# Tuning a nanobody against PqqD

The target is pyrroloquinoline quinone biosynthesis protein PqqD from Calotrichaceae.

Target sequence: MFNSMINHNCPRLVKGARLFWDDVRQQKFLLFPEGALVLNNTSWDILQLCDGRHTVTDIVGILSAEYSHPNIEPDVLKLLNKITERGFLYYDPSSI

Starting nanobody, numbered sequentially along the chain: QVQLVESGGGLAKPGGSLRLSCVATGTIFDVIFTGWYRQAPGKDRELVAEIMSNGGTDYADSVKGRFTISRDDAKNAVYLQMSDLKSEDTAVYYCNILRYPSPDDETEGKMYWGQGTRVTVSS

All structures and binding effects described here are predicted by computer rather than measured in a laboratory.

## The CDR3 and CDR1 loops

Round 1 makes two mutations in the binder's CDR3: leucine 98 to phenylalanine and tyrosine 100 to glutamine. Leu98 rests on target Gly35 and Ala36, while Tyr100 lies against target Arg25, Gln27 and Phe29 and hydrogen-bonds to Gln27. Basically, the pair pushes predicted binding downward and is dropped. No reliable complex emerges. Crowding at 98 or the missing ring at 100 could be responsible.

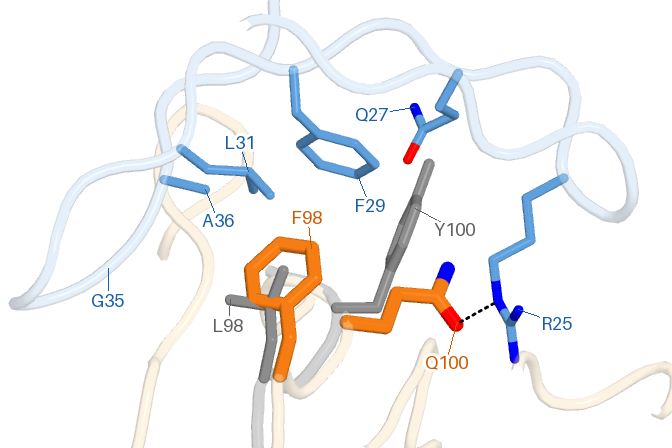
Leucine 98 to phenylalanine and tyrosine 100 to glutamine, with old side chains gray, new ones orange, and target residues including Gln27, Phe29 and Ala36 blue. The close-ups each come from a single predicted structure, whose polar contacts are dashed; the text follows the consensus of the predictions, so the two can differ.

Round 2 changes serine 102 to asparagine and threonine 107 to glycine in CDR3. Ser102 has no lasting contact, and Thr107 forms a backbone hydrogen bond with target Val38. For this variant, the predicted affinity holds steady, so the starting design stays. Asn102 finds no partner, and Gly107 only grazes target Ala36 and Val38, suggesting that neither original side chain contributes much.

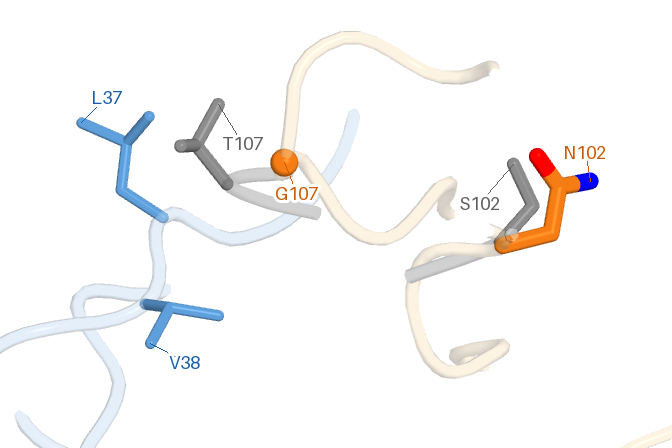
Serine 102 to asparagine and threonine 107 to glycine, with target Leu37 and Val38.

Round 3 changes isoleucine 32 to threonine in CDR1, where Ile32 touches target Phe20, Asp22 and Phe29. The way I see it, this is a non-event for predicted binding, and it is not kept. Thr32 just brushes Asp22. Binder Tyr37 gains a hydrogen bond to target Arg18, while binder Leu98 leaves target Gly35. Either these shifts cancel or the isoleucine's packing is worth little.

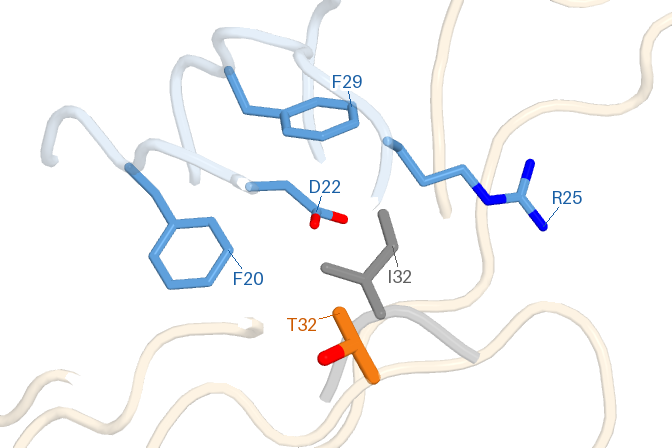
Isoleucine 32 to threonine, with target Phe20, Asp22 and Phe29.

Round 4 changes glutamate 108 to tryptophan in CDR3. Glu108 leans on target Leu37 and forms a salt bridge with target Arg86. The mutation pushes predicted binding downward and is discarded. The model cannot place this variant with confidence, but a bulky neutral ring is presumably a poor substitute for the charge pair.

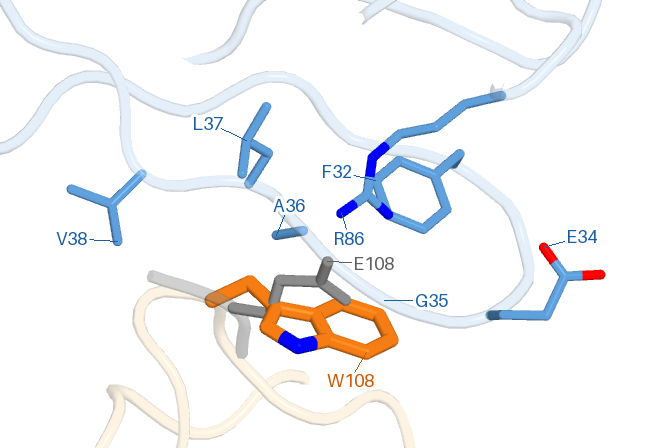
Glutamate 108 to tryptophan, with target Leu37, Arg86 and nearby residues.

Round 5 changes leucine 98 to lysine, at the CDR3 contact with target Gly35 and Ala36. For this variant, the computed affinity declines sharply, and leucine stays. There is no trustworthy structure to inspect, though burying a charge is a likely cost. Together with round 1, this suggests a site suited to a medium-sized nonpolar side chain.

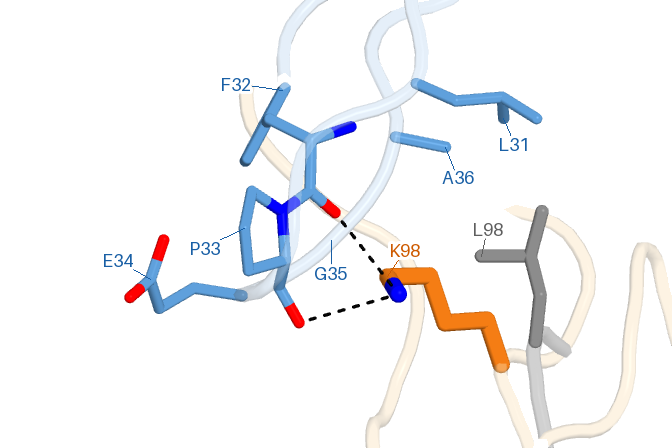
Leucine 98 to lysine, with the target stretch from Leu31 to Ala36.

## Around the target's Phe20 and Arg18

Round 6 changes phenylalanine 33 to leucine in CDR1. Phe33 sits against target Phe20 and Leu31. As I see it, this is a gain for predicted binding, and the variant becomes the best design so far. Leu33 keeps only the Phe20 contact, but hydrogen bonds appear nearby: from the binder's Val31 backbone and Ser53 to target Arg25, and from binder Asn54 to target Asp23. The smaller side chain may let both loops settle closer.

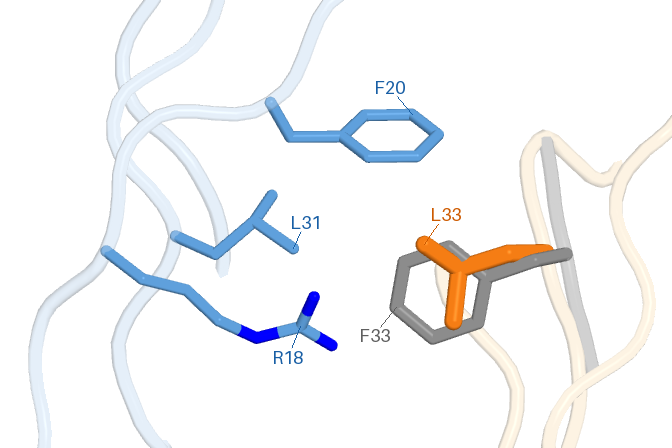
Phenylalanine 33 to leucine, with target Arg18, Phe20 and Leu31.

Round 7 changes methionine 52 to lysine in CDR2, along with threonine 107 to glycine. Met52 touches target Phe20, and Thr107 bonds to the backbone of target Val38. Basically, the pair moves predicted binding nowhere and is left behind. Both contacts survive, although binder Val31 loses its bond to target Arg25. Lysine's long carbon chain can apparently stand in for methionine in this setting, and a backbone bond needs no side chain.

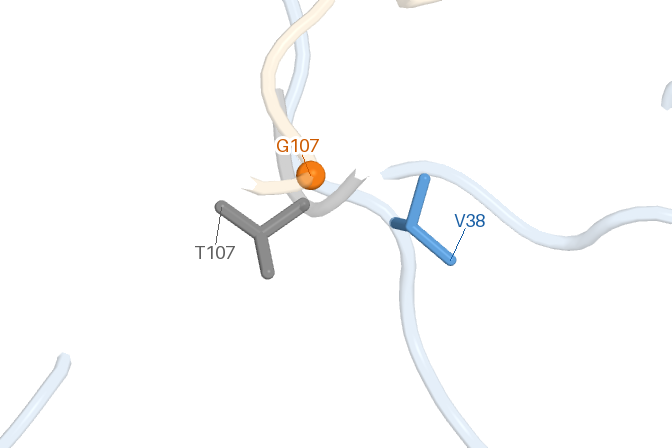
Threonine 107 to glycine, with target Val38.

Round 8 changes leucine 33 to valine, at CDR1's contact with target Phe20. For the valine variant, the expected affinity declines steeply, so Leu33 remains. No dependable binding arrangement is found. Valine is shorter and branches next to the backbone, so it may fail to reach Phe20, whereas phenylalanine may be too bulky.

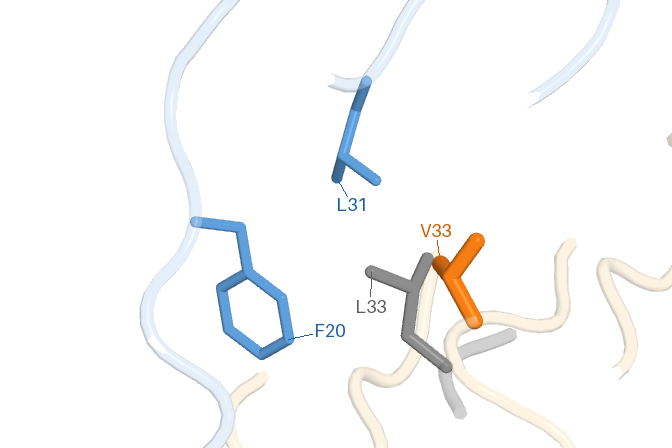
Leucine 33 to valine, with target Phe20 and Leu31.

Round 9 changes glutamate 50 to aspartate in CDR2, where Glu50 forms a salt bridge with target Arg18. I read this as a loss for predicted binding, and Glu50 stays. Asp50 keeps the bridge, but the hydrogen bonds gained in round 6 disappear. Reaching Arg18 with a shorter side chain probably pulls the loops out of position.

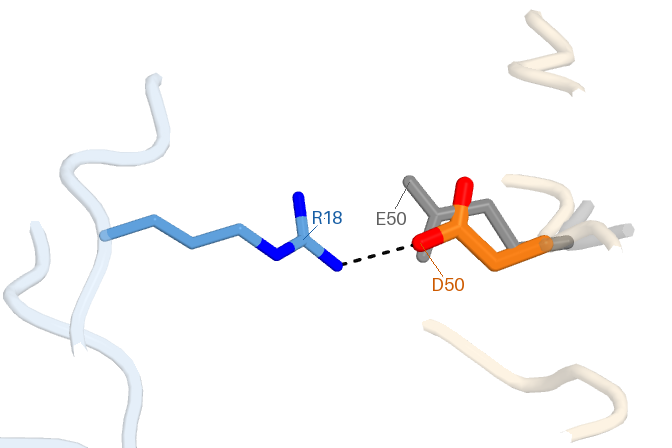
Glutamate 50 to aspartate, with target Arg18.

## CDR1, CDR2 and the target's Trp21 to Arg25 stretch

Round 10 changes isoleucine 32 to lysine in CDR1 and glycine 56 to arginine in CDR2. Ile32 touches target Phe20, Asp22 and Phe29, while Gly56 has no regular partner. Together, the mutations push predicted binding upward, and both are carried forward.

Arg56 hydrogen-bonds to the backbone of target Trp21 and forms a salt bridge with target Asp23. Lys32 lies against target Arg25 despite their like charges. Among other shifts, binder Tyr37 and Tyr100 gain hydrogen bonds to target Arg18 and Asp22 respectively, while binder Val31 and Asn54 lose theirs. Positive charge may suit this acidic patch, but this round cannot divide the credit.

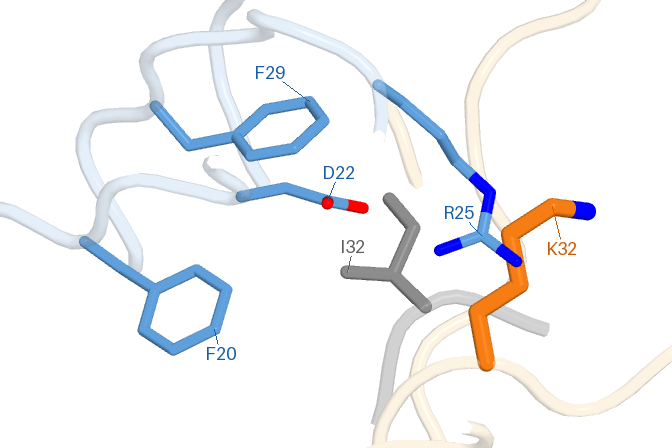
Isoleucine 32 to lysine, with target Phe20, Asp22, Arg25 and Phe29.

Round 11 changes asparagine 54 to tryptophan in CDR2, where Asn54 touches target Val24. For this variant, the predicted affinity improves, making it the best design so far. Trp54 covers target Asp22 as well as Val24. Binder Tyr100 shifts its packing from target Arg25 to Gln27, binder Met52 leaves Asp22, and binder Asp44 loses its salt bridge with target Lys15. The broad ring plausibly buries enough surface to outweigh those losses.

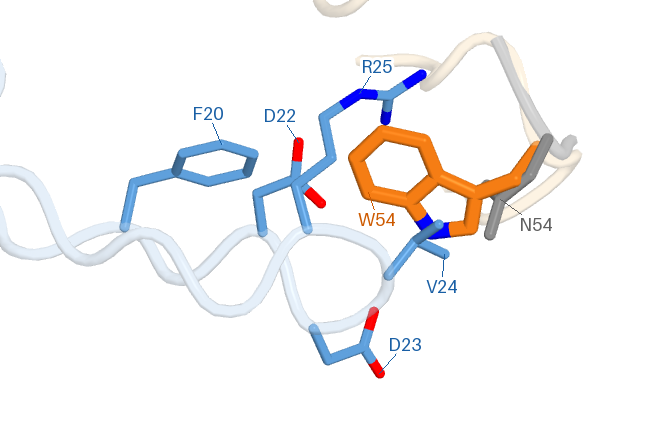
Asparagine 54 to tryptophan, with target Asp22, Asp23 and Val24.

Round 12 changes aspartate 30 to asparagine and lysine 32 to isoleucine in CDR1. Asp30, initially paired with target Arg25, now has no stable contact, while Lys32 rests on that arginine. The way I see it, this is a large loss for predicted binding, and neither mutation is kept.

Asn30 stays free, and Ile32 meets target Phe20 and Phe29. However, binder Arg56 loses its bond to target Trp21, and binder Tyr100 lets go of target Asp22. Lys32 may help indirectly by positioning these residues, though removing the charge at 30 could also matter.

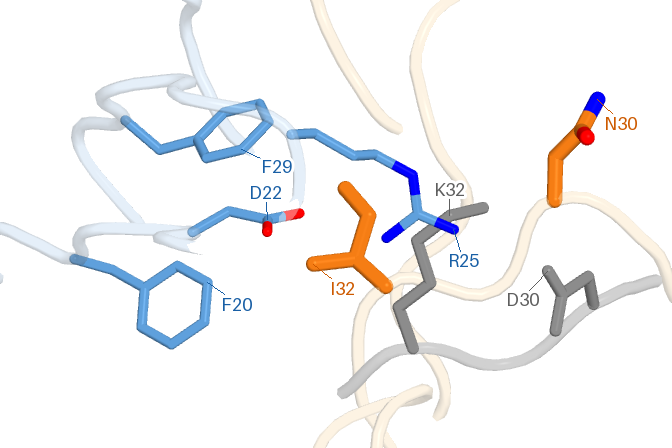
Aspartate 30 to asparagine and lysine 32 to isoleucine, with target Phe20, Asp22, Arg25 and Phe29.

Round 13 changes arginine 56 to serine in CDR2. At this stage, Arg56's steady contact is its hydrogen bond to the backbone of target Trp21. Basically, serine pushes modelled binding downward, so arginine stays. Ser56 makes no lasting contact, probably because it is too short. Binder Tyr100 and Thr107 regain contacts with target Arg25 and Val38 respectively, without making up the difference. This single mutation supports a contribution from Arg56 itself.

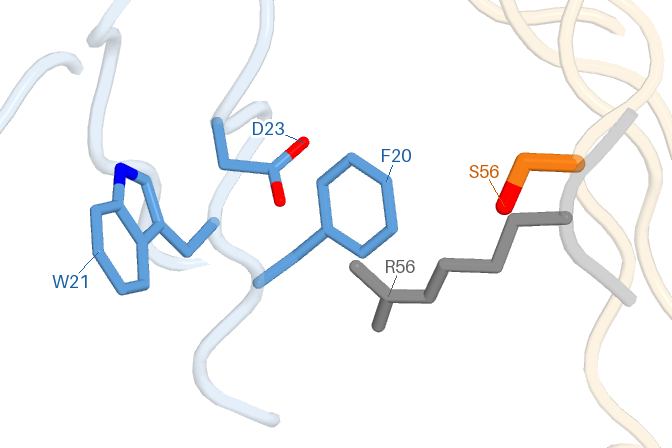
Arginine 56 to serine, with target Phe20, Trp21 and Asp23.

Round 14 changes methionine 52 to lysine on its own, at CDR2's contact with target Phe20. For this variant, the computed affinity declines sharply, and Met52 is retained. The nanobody docks differently, with Lys52 forming a salt bridge to target Asp45 near the like-charged target Lys28. Lysine is tolerated in round 7, so context seems to matter. With Lys32 and Arg56 now in the binder, another positive charge may be too much.

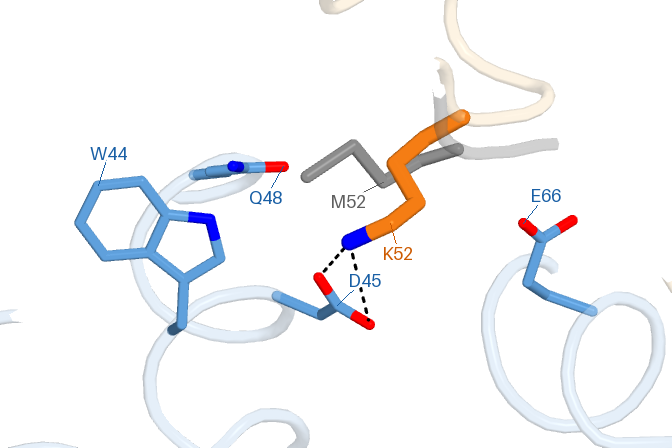
Methionine 52 to lysine, with the old binder laid onto the new pose and target Trp44, Asp45, Gln48 and Glu66 drawn.

## The CDR3 backbone along the target's strand

Round 15 changes glycine 109 to tyrosine and methionine 111 to alanine. Gly109 and Met111 form backbone hydrogen bonds with target Ala36 and Glu34 respectively, and Met111 also lies over target Pro33 and Glu34. To my eye, this is a large loss for predicted binding, and both mutations are dropped. No convincing complex results. Added bulk at 109, lost packing at 111, or both may disrupt the backbone pairing.

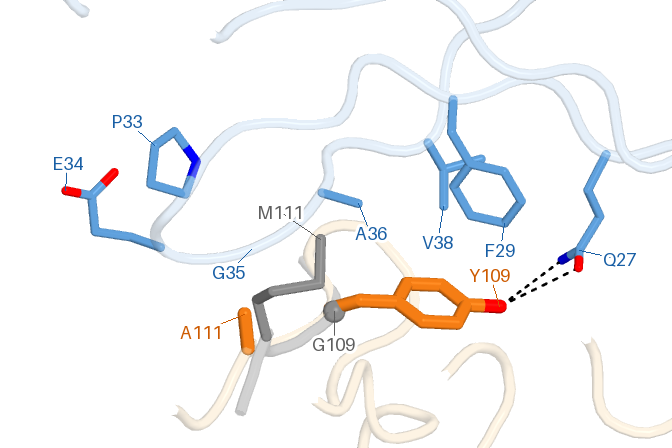
Glycine 109 to tyrosine and methionine 111 to alanine, with target Phe29, Pro33, Glu34 and Ala36.

Round 16 changes glycine 109 to methionine, at the backbone bond with target Ala36. This mutation pushes predicted binding far downward, so glycine stays. Met109 keeps the bond and presses against target Phe29 and Ala36. Binder Lys32 moves from target Arg25 to Phe29 and a salt bridge with Asp22, while binder Leu33 and Arg56 lose target Phe20 and Trp21 respectively. A large side chain here seems to wedge the other loops out of place.

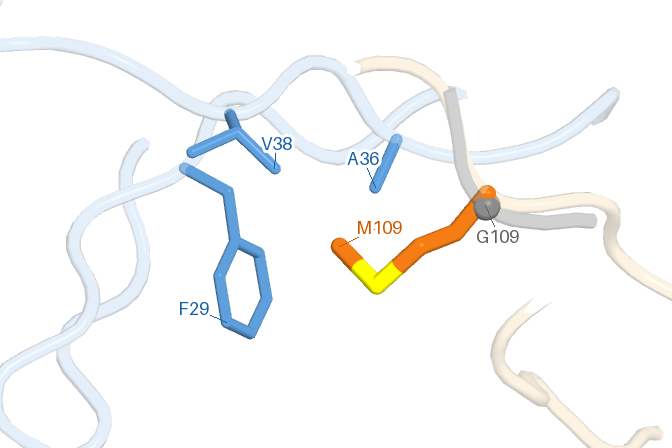
Glycine 109 to methionine, with target Phe29, Ala36 and Val38.

## The whole interface

The best design overall comes from round 11. It carries isoleucine 32 to lysine, phenylalanine 33 to leucine, asparagine 54 to tryptophan and glycine 56 to arginine. Its predicted binding is far better than the starting design's, and its interface is modelled with confidence.

Final sequence: QVQLVESGGGLAKPGGSLRLSCVATGTIFDVKLTGWYRQAPGKDRELVAEIMSWGRTDYADSVKGRFTISRDDAKNAVYLQMSDLKSEDTAVYYCNILRYPSPDDETEGKMYWGQGTRVTVSS

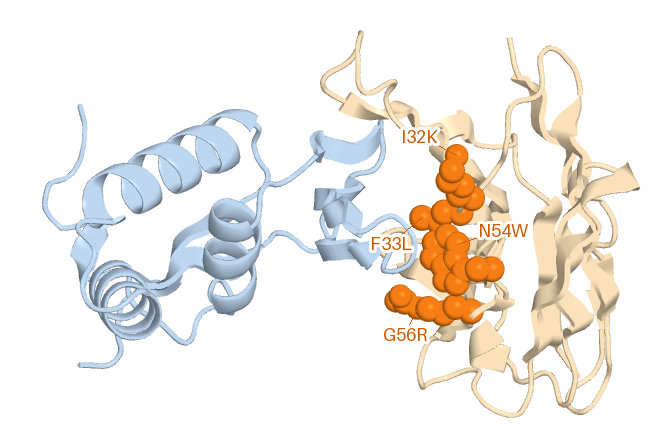
The whole final complex, with the target pale blue, the binder pale orange and side chains that differ from the start as orange spheres.

Around the target's Phe20, the predictions favor medium-sized nonpolar side chains, binder Leu33 and Met52. Nearby, they favor reach and breadth: binder Glu50 for target Arg18, binder Arg56 for the backbone of target Trp21, and binder Trp54 across target Asp22 and Val24. Binder Lys32 belongs to the preferred combination, although its effect is never isolated.

In CDR3, they favor nonpolar Leu98 against target Ala36, acidic Glu108 beside target Arg86, and tiny Gly109 where the backbones pair. Binder Tyr100 and Met111 also look worth keeping, but are only tested alongside other mutations.

The predictions argue against shortening binder Leu33, Glu50 or Arg56, putting bulky residues at 108 or 109, and placing lysine at 98, or at 52 once its neighbors are positive. A new local contact can come with weaker predicted binding when the rest of the interface shifts to accommodate it.